The chemical problem at this site was how to cover a surface where acidic side chains sit among a tyrosine, a valine and prolines. Burying the nonpolar groups is generally favorable, but a carboxylate stripped of water needs new polar partners. The target was a bacterial DUF2442 domain-containing protein, and the binder was an antibody Fv.

Target sequence: MIEVTAVKPRSEYRLLVTFSNGEDKHFDMRPYLHYPVFQKLENPGFFALASVDYGTVTWPGDIDIAPETLFIKGTPA

Starting antibody: VH: QVQLQQPGAELVKPGASVRLSCKASGYTFTNFWMYWVRQRPGQGLQSIGGIDPLSGETNFNERFKTKATLTVDKSSSIAYLQLNSLTSEDSAVYYCTRPGGHYIRRAFKYWGQGTLVTVSA VL: DIQMTQTTSSLSASLGDRVTISCRASQDIYKYLNWYQQKPDGTVKLLIYYASKLHSGVSSRFSGSGSGTDYSLTIKNLEQEDIATYFCQQGLSEPATFGGGTKLEIK

Structure prediction before any mutation:
């Protein structure tokens, strides 16, 4: 079971994500911002509130994304 | 402030159907699944199933596939549970509940107060 | 379906006590284990999610632990308001399934 252990929000809707296996990946959130659940993330100040909870990346308002998506679609840092 | 409002009680006759409502407020209704949970008198909690209000996709506990129908009214932010062919075994409290996220959709963060359904002749 | 078992159906304790409620899953649920409190009036609240994470607004007297198939809820410094039934629930797969509940009474 792969889990997120750390996240650092970056400019241009990118995340630096650290996983439980020790890997770091860059993840581009821009392809996902058109989905209604992620609409608030278009605000850069809100995007920057990314944090880790229950083994994945979350934002205020119960916004989350699957750690598998972050891992599979992320690129090695 | 997230709220799930349910009517307190429904009295129905055997063989009839009933449609239970759950009015959601304080959040974007289509962003989260809605789940339904049954509790018979003196018993534990049993998941009936859930619905994604955005797509209409459902997931049922197999025990309820023919008993229950889940629908939504997106414009009114209301989820519905319809129970068919009622018997006394359907007498229970029925809760609607919303998860704490899209990914963690089976961690039920917000609960309605429940509707007591009484099936009697 | 993943079966959830709470072998203790009722439990009696004194004010100020520490109690532990156990829950077992029929297979590994990878910490996707949640705890709920149901008050006598029927009100249900999430206490703990992801095995050990305290839900917002819940007293730090509650804690959760466990992994794999074995999980527990601990309540310390029992208070009158803790009179309730406590349910575990797995969130790993559909359908979500609950333990049978543990009714806590204060003597």
């Amino acid at each position: 079971m792969i889990e997120v252990t750390a996240v650092k929000p970056r400019s241009e809707y990118r995340l630096l994500v650290t996983f439980s296996n020790g890997e770091d990946k860059h993840f581009d959130m821009r392809p996902y911002l058109h989905y209604p659940v992620f609409q608030k993330l278009e605000n850069p100040g809100f995007f920057a509130l990314a944090s880790v909870d229950y083994g994945t990346v979350t934002w205020p308002g119960d916004i989350d994304i699957a750690p598998e998506t972050l891992f599979i679609k992320g690129t090695p840092a | 402030q997230v709220q799930l409002q349910q009517p307190g009680a429904e009295l129905v006759k055997p063989g009839a159907s009933v449609r239970l409502s759950c009015k959601a407020s304080g959040y974007t209704f289509t962003n989260f699944w809605m789940y339904w949970v049954r509790q018979r008198p003196g018993q534990g909690l049993q998941s009936i199933g859930g619905i994604d209000p955005l797509s209409g996709e459902t997931n049922f506990n197999e025990r309820f596939k023919t008993k229950a129908t889940l629908t939504v009214d997106k414009s009114s932010s209301i989820a519905y549970l319809q129970l068919n062919s009622l018997t006394s075994e359907d007498s229970a409290v029925y809760y609607c509940t919303r998860p704490g996220g899209h990914y963690i959709r089976r961690a039920f963060k917000y609960w309605g107060q429940g509707t007591l359904v009484t099936v009697s002749a | 379906d993943i079966q959830m078992t709470q072998t203790t159906s009722s439990l009696s304790a004194s004010l100020g006590d520490r109690v532990t409620i156990s829950c077992r899953a029929s297979q590994d649920i990878y910490k996707y284990l949640n705890w709920y409190q149901q008050k006598p009036d029927g009100t249900v609240k999430l206490l703990i999610y992801y095995a050990s994470k305290l839900h917002s607004g819940v007293s730090s007297r509650f804690s959760g632990s466990g992994s794999g198939t074995d999980y527990s809820l601990t309540i310390k410094n029992l208070e009158q308001e803790d009179i309730a039934t406590y349910f575990c629930q797995q969130g790993l797969s559909e359908p979500a399934t609950f333990g049978g509940g543990t009714k806590l009474e204060i003597k």

All structures and binding changes here were computed, not measured. Numbering runs sequentially along each chain, without an antibody scheme.

At the start, heavy Arg98 and Lys109 in CDR-H3 formed salt bridges with target Asp62, while heavy residues 102 to 104 made backbone hydrogen bonds to target Asp64. Light-chain tyrosines met target Met1, Glu3, Asp53 and Tyr54. This was the first baseline, meaning the best design so far.

## Design 1

Given heavy His102Arg, the model expected improved binding. This CDR-H3 position kept its backbone hydrogen bond to target Asp64 and now also rested against target Val37. No salt bridge appeared, so the gain may have come from that packing or from general attraction to an acidic surface. The change joined the baseline.

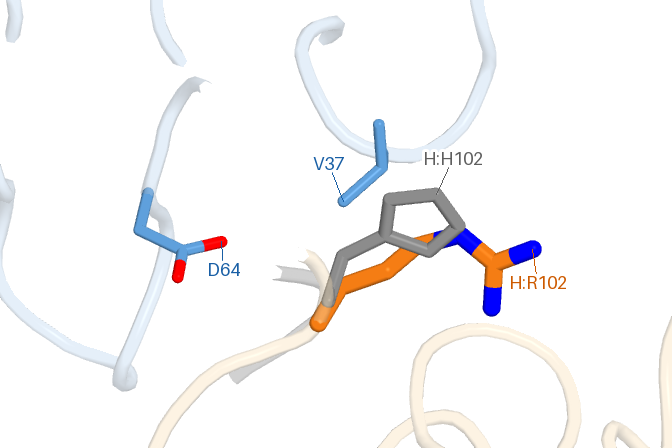
Heavy His102Arg near target Val37 and Asp64, with the old side chain gray, the new one orange and target residues blue. The close-ups each come from a single predicted structure, whose polar contacts are dashed; the text goes by what most predictions agree on, which may be fewer bonds.

## Design 2

The short version for heavy Gly101Arg: much worse predicted binding. The CDR-H3 glycine had only grazed target Asp62 and Asp64. Arginine paired with target Asp53 and lay against Thr58 and Asp64, while target Tyr54 gained contacts elsewhere. Those additions did not explain the loss; perhaps the loop needed glycine's flexibility. The baseline stayed.

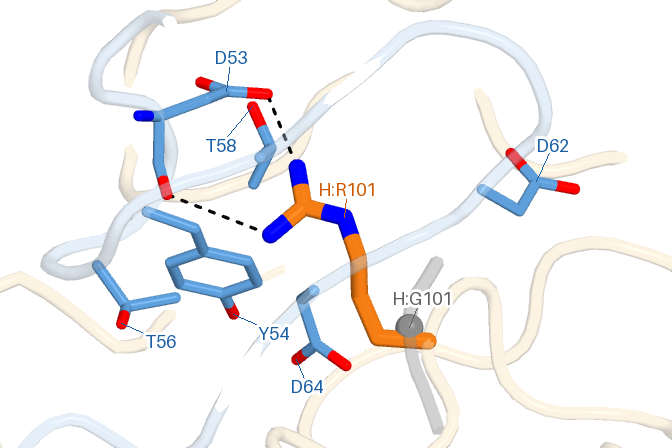
Heavy Gly101Arg with target Asp53, Tyr54, Thr58, Asp62 and Asp64.

## Design 3

The heavy Tyr103Pro substitution sharply reduced predicted affinity and was dropped. The tyrosine had covered target Asp64, Ile65 and Ala66 and made a backbone hydrogen bond to Asp64. The variant could not be placed reliably. Proline lacks both an aromatic ring and a backbone NH, and it restricts loop shape, any of which could have mattered.

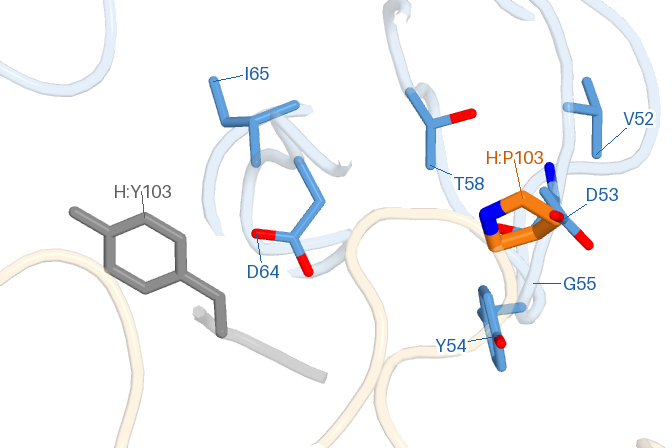
Heavy Tyr103Pro laid onto the baseline pose, near target Tyr54, Thr58, Asp64 and Ile65.

## Design 4

The heavy Phe32Lys variant was predicted to bind far worse. In CDR-H1, phenylalanine had leaned on target Asp62. Lysine kept that contact and hydrogen-bonded to the aspartate's backbone, but formed no salt bridge. Trading a ring for an unpaired charge may have been costly, and the phenylalanine stayed.

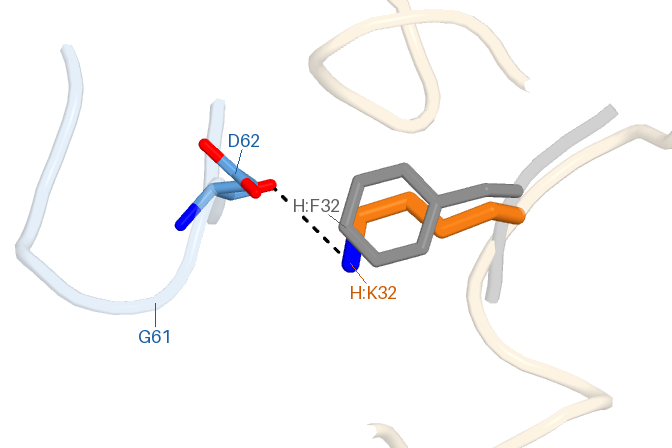
Heavy Phe32Lys beside target Gly61 and Asp62.

## Design 5

With heavy Gly101Arg, light Tyr30Asn and light Tyr32Lys, the modelled complex formed much less readily. Heavy Arg101 bridged target Asp53 and Asp62. In CDR-L1, light 32 exchanged packing on target Met1 and a hydrogen bond to Glu3 for packing on Tyr54 and a salt bridge to Glu3. Light 30 had no stable contact either way. Heavy Gly101Arg, already harmful alone, was the likeliest cause, and nothing was kept.

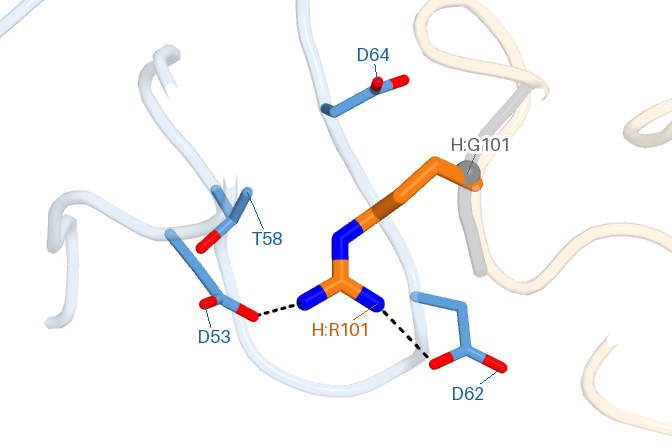
Heavy Gly101Arg among target Asp53, Thr58, Asp62 and Asp64.

## Design 6

Given heavy Arg98Tyr, heavy Tyr103Met and light Tyr49Gln, the model expected greatly diminished binding. The changes removed the charge heavy 98 had offered target Asp62, the ring over target Asp64 to Ala66, and a framework tyrosine touching target Asp53 and Tyr54. No dependable pose emerged, and the effects could not be separated. The baseline held.

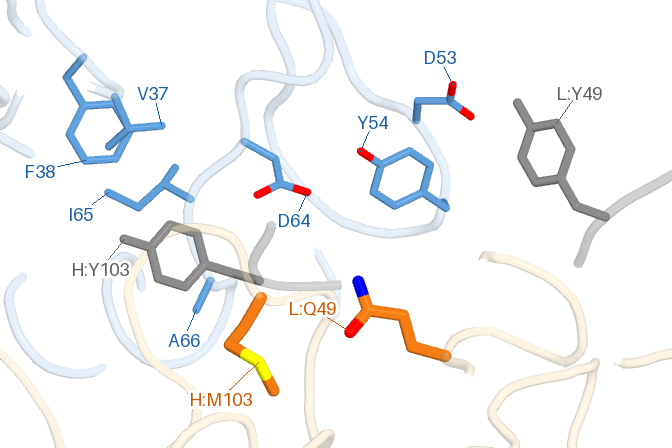
Heavy Tyr103Met and light Tyr49Gln with target Asp53, Tyr54, Asp64, Ile65 and Ala66.

## Design 7

The short version for heavy Gly101His: much weaker binding was expected. Histidine pressed against target Thr58, Asp62 and Asp64. Contacts to target Asp53 and Tyr54 appeared elsewhere, but heavy Lys109 lost its packing on target Asp62. Two chemically different replacements had now fared badly alone, suggesting that glycine's size or backbone freedom mattered. It was retained.

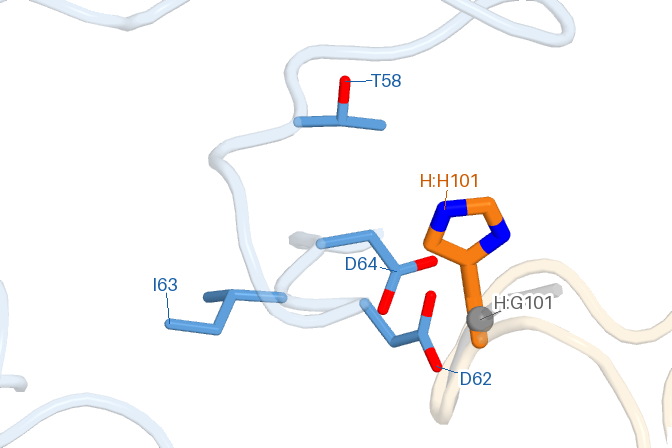
Heavy Gly101His near target Thr58, Asp62, Ile63 and Asp64.

## Design 8

The heavy Arg102Asn, heavy Ile104Met and light Tyr32Asp substitutions greatly reduced computed affinity and were discarded. The backbone bonds to target Asp64 survived, but heavy 102 lost target Val37, heavy 104 lost target Thr56 and Pro67, and light 32 lost target Met1 and Glu3. Heavy Tyr103 took over some packing, apparently not enough. The added acid may also have been unwelcome near target Glu3.

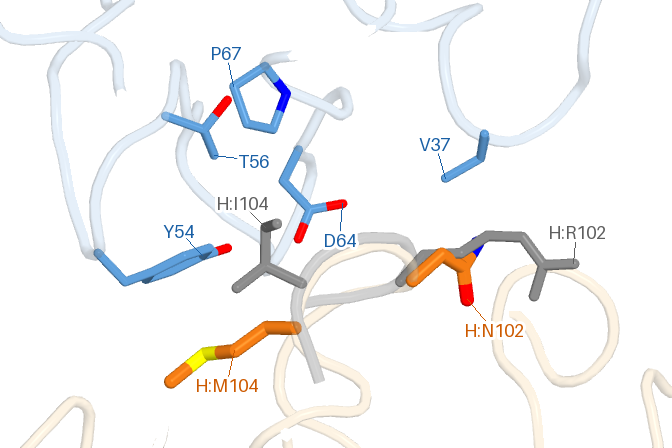
Heavy Ile104Met and Arg102Asn with target Val37, Tyr54, Thr56, Asp64 and Pro67.

## Design 9

The variant with heavy Gly100Arg, heavy Ala107Val and light Tyr32Lys was predicted to bind better. Heavy 100, previously scarcely in contact, formed salt bridges with target Asp53 and Asp62. Heavy Val107 packed against target Tyr54, which alanine had only brushed. Light Lys32 left target Met1, paired with Glu3 and also lay against Tyr54. Meanwhile, heavy Tyr103 shifted its packing from target Asp64 and Ile65 to Thr56 and Pro67.

Charge pairing and a snugger fit around target Tyr54 plausibly helped, though no single change could be credited. All three entered the baseline.

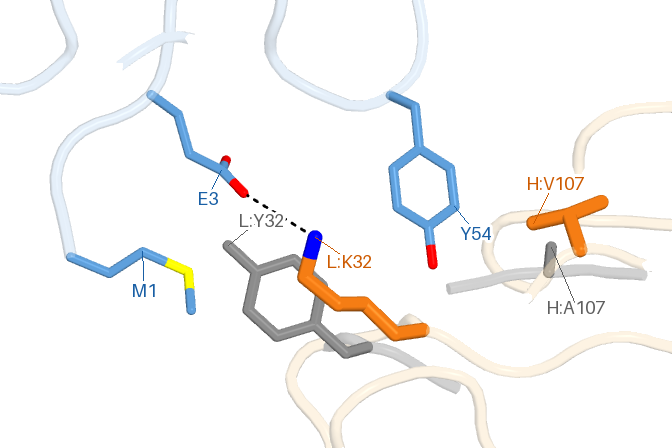
Light Tyr32Lys and heavy Ala107Val with target Met1, Glu3 and Tyr54.

## Design 10

With heavy Arg100Phe, heavy Tyr110Phe and light Tyr50Asp, the complex was predicted to form far less readily. Heavy 100 lost its salt bridges, while light Asp50 in CDR-L2 still touched target Tyr54 but put negative charge close to target Asp53. Either could have hurt. Heavy 110 remained peripheral, and none of the changes was kept.

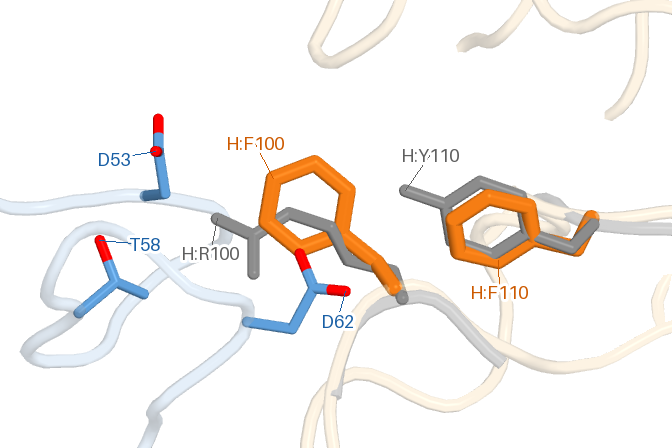
Heavy Arg100Phe and Tyr110Phe near target Asp53, Thr58 and Asp62.

## Design 11

Given heavy Arg100Ser, Gly101Lys and Tyr103Phe, the model expected diminished binding. Serine gave up the arginine's salt bridges, although heavy Lys101 paired with target Asp62. Heavy Phe103 kept its backbone bond but moved its packing toward target Phe38, Asp64 and Ile65. Shifting the charge one residue along apparently did not compensate in this combination, so the baseline stood.

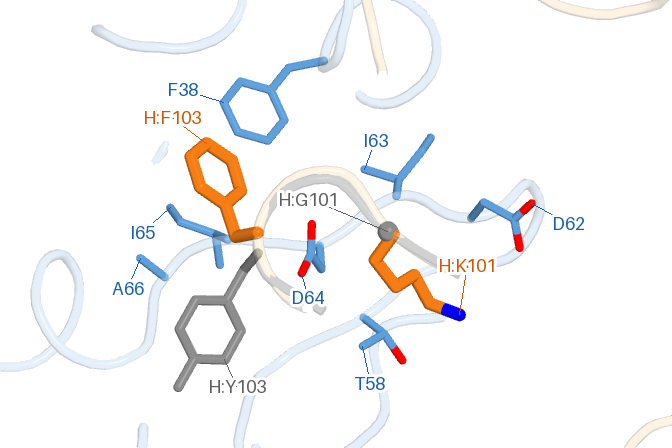
Heavy Tyr103Phe and Gly101Lys with target Phe38, Thr58, Asp62, Asp64, Ile65 and Ala66.

## Design 12

The short version for light Tyr50Val: about the same predicted binding. Valine sat against target Tyr54 as tyrosine had, suggesting that nonpolar contact here did not require a ring. The baseline kept tyrosine.

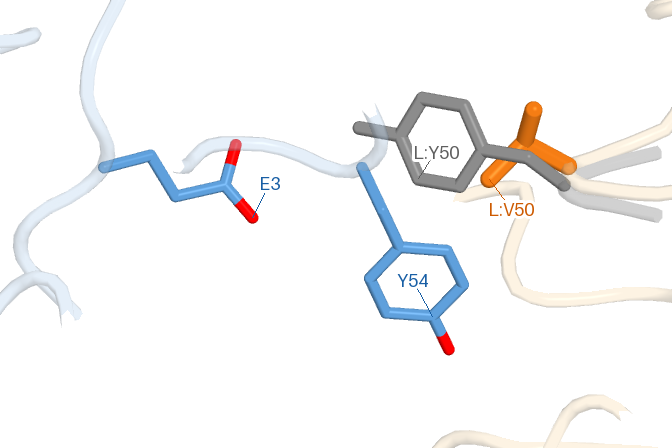
Light Tyr50Val beside target Glu3 and Tyr54.

## Design 13

The heavy Arg100Lys substitution was roughly neutral for predicted affinity. Lysine preserved the salt bridge to target Asp53 but not the contacts with Asp62. Those may have been dispensable because heavy Arg98 and Lys109 already served that aspartate. Arginine stayed.

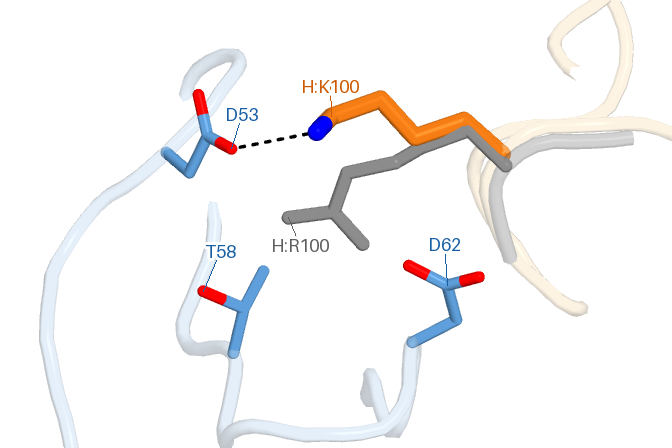
Heavy Arg100Lys with target Asp53, Thr58 and Asp62.

## Design 14

The variant with heavy Arg100Glu, heavy Arg102Gly and light Leu92Ile was expected to bind far worse. Heavy Glu100 found no lasting contact, and heavy Gly102 lost the backbone bond to target Asp64. The antibody sat differently, with light Ile92 of CDR-L3 against target Tyr54. Reversing one positive charge and removing another probably suited this acidic patch poorly. The changes were dropped.

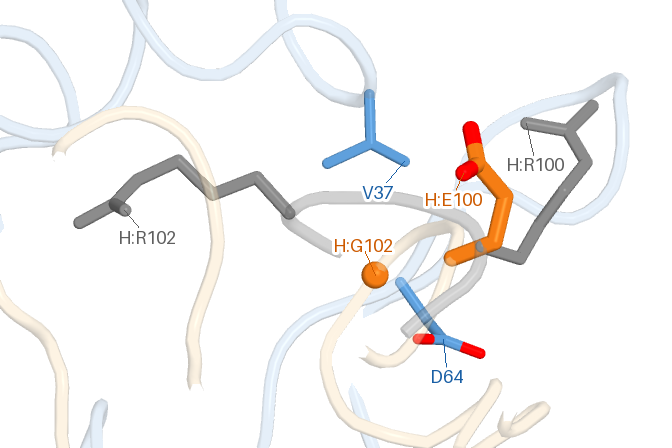
Heavy Arg100Glu and Arg102Gly near target Val37 and Asp64, with the baseline laid onto the variant's pose.

## Design 15

With heavy Phe32Glu, heavy Gly101Ile and light Gly91Asp, the modelled complex formed much less readily. There was no trustworthy pose to interpret. Acids had replaced residues near target Asp62 and Tyr54, and the sensitive heavy glycine had become bulky, so repulsion and loop strain were both possible. Nothing was carried forward.

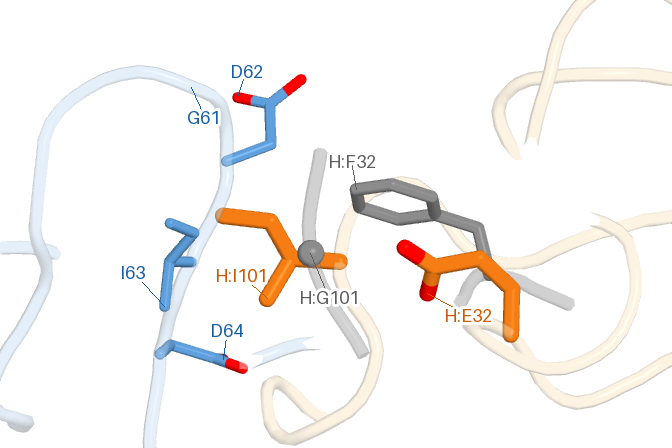
Heavy Gly101Ile and Phe32Glu with target Gly61, Asp62, Ile63 and Asp64.

## Design 16

Given heavy Tyr103Arg, light Tyr49Asn and light Leu92Ile, the model expected weaker binding. Heavy Arg103 kept the tyrosine's contacts and added a salt bridge to target Glu68. Light Asn49 still hydrogen-bonded to target Asp53 but no longer packed against it or Tyr54, and light Ile92 made no stable contact. The lost aromatic packing may have outweighed the gains here and elsewhere. The baseline remained.

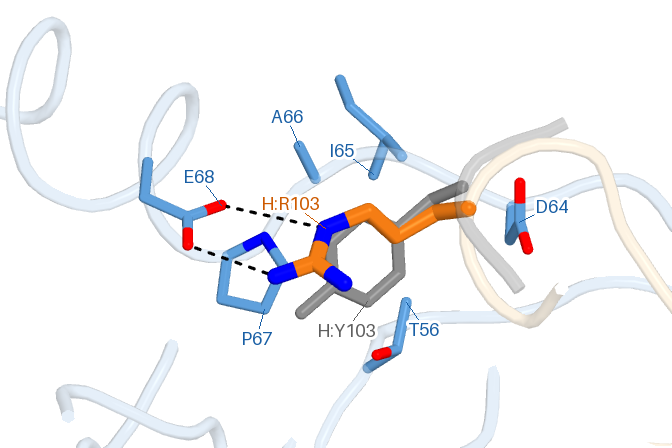
Heavy Tyr103Arg with target Thr56, Asp64, Ala66, Pro67 and Glu68.

## Design 17

The short version for heavy Arg98Lys, heavy Arg100Leu and light Lys53Asn: far worse predicted binding. Heavy Lys98 still paired with target Asp62, and light 53 lost only a glancing contact. Heavy Leu100 traded its salt bridges for packing on target Tyr54, which heavy Val107 and light Lys32 no longer covered. Losing the charge at heavy 100 was a plausible cause, though it was not isolated. These changes were discarded.

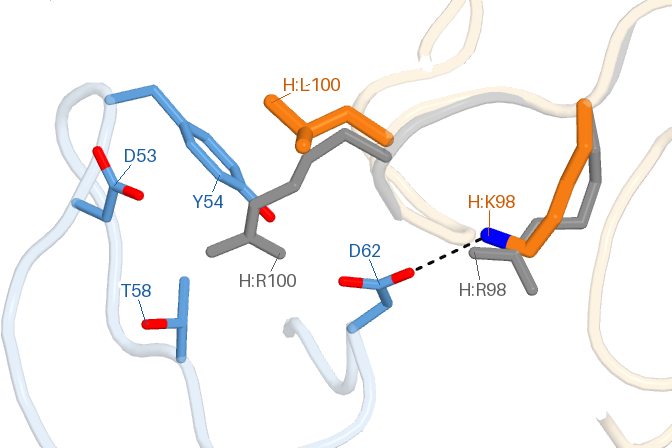
Heavy Arg100Leu and Arg98Lys near target Asp53, Tyr54, Thr58 and Asp62.

## What the predictions favored

Design 9 was the best overall, with far better predicted binding than the start and a confidently modelled interface. It carried heavy Gly100Arg, His102Arg and Ala107Val, plus light Tyr32Lys.

Final antibody: VH: QVQLQQPGAELVKPGASVRLSCKASGYTFTNFWMYWVRQRPGQGLQSIGGIDPLSGETNFNERFKTKATLTVDKSSSIAYLQLNSLTSEDSAVYYCTRPRGRYIRRVFKYWGQGTLVTVSA VL: DIQMTQTTSSLSASLGDRVTISCRASQDIYKKLNWYQQKPDGTVKLLIYYASKLHSGVSSRFSGSGSGTDYSLTIKNLEQEDIATYFCQQGLSEPATFGGGTKLEIK

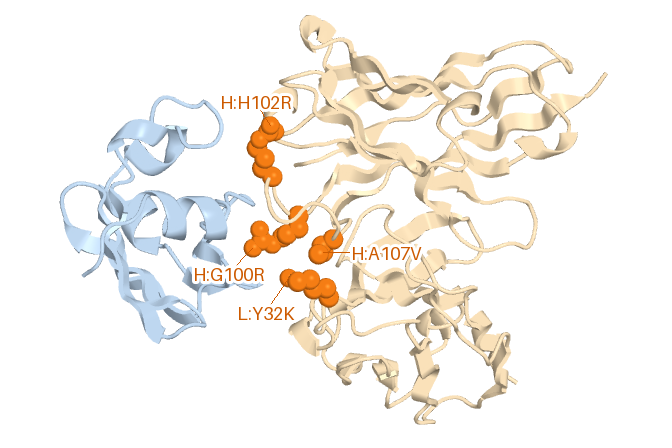
The final complex, with the target pale blue, the antibody pale orange and side chains that differ from the start as orange spheres.

The predictions favored well-placed positive charge: heavy Arg98 and Lys109 at target Asp62, arginine or lysine at heavy 100 reaching target Asp53, and light Lys32 at target Glu3. Heavy 102 to 104 held target Asp64 through backbone hydrogen bonds, with arginine preferred over histidine at heavy 102 and heavy Tyr103 covering target Thr56, Ala66 and Pro67. Target Tyr54 was best surrounded by largely nonpolar side chains: heavy Ile104 and Val107, light Tyr49, and tyrosine or valine at light 50.

The clearest things to avoid were a large side chain at heavy 101, proline at heavy 103 and lysine in place of heavy Phe32. Designs that added acids, removed the positive charge at heavy 100 or replaced light Tyr49 were also disfavored, though always alongside other changes. Even on this acidic surface, an extra salt bridge did not guarantee better predicted binding.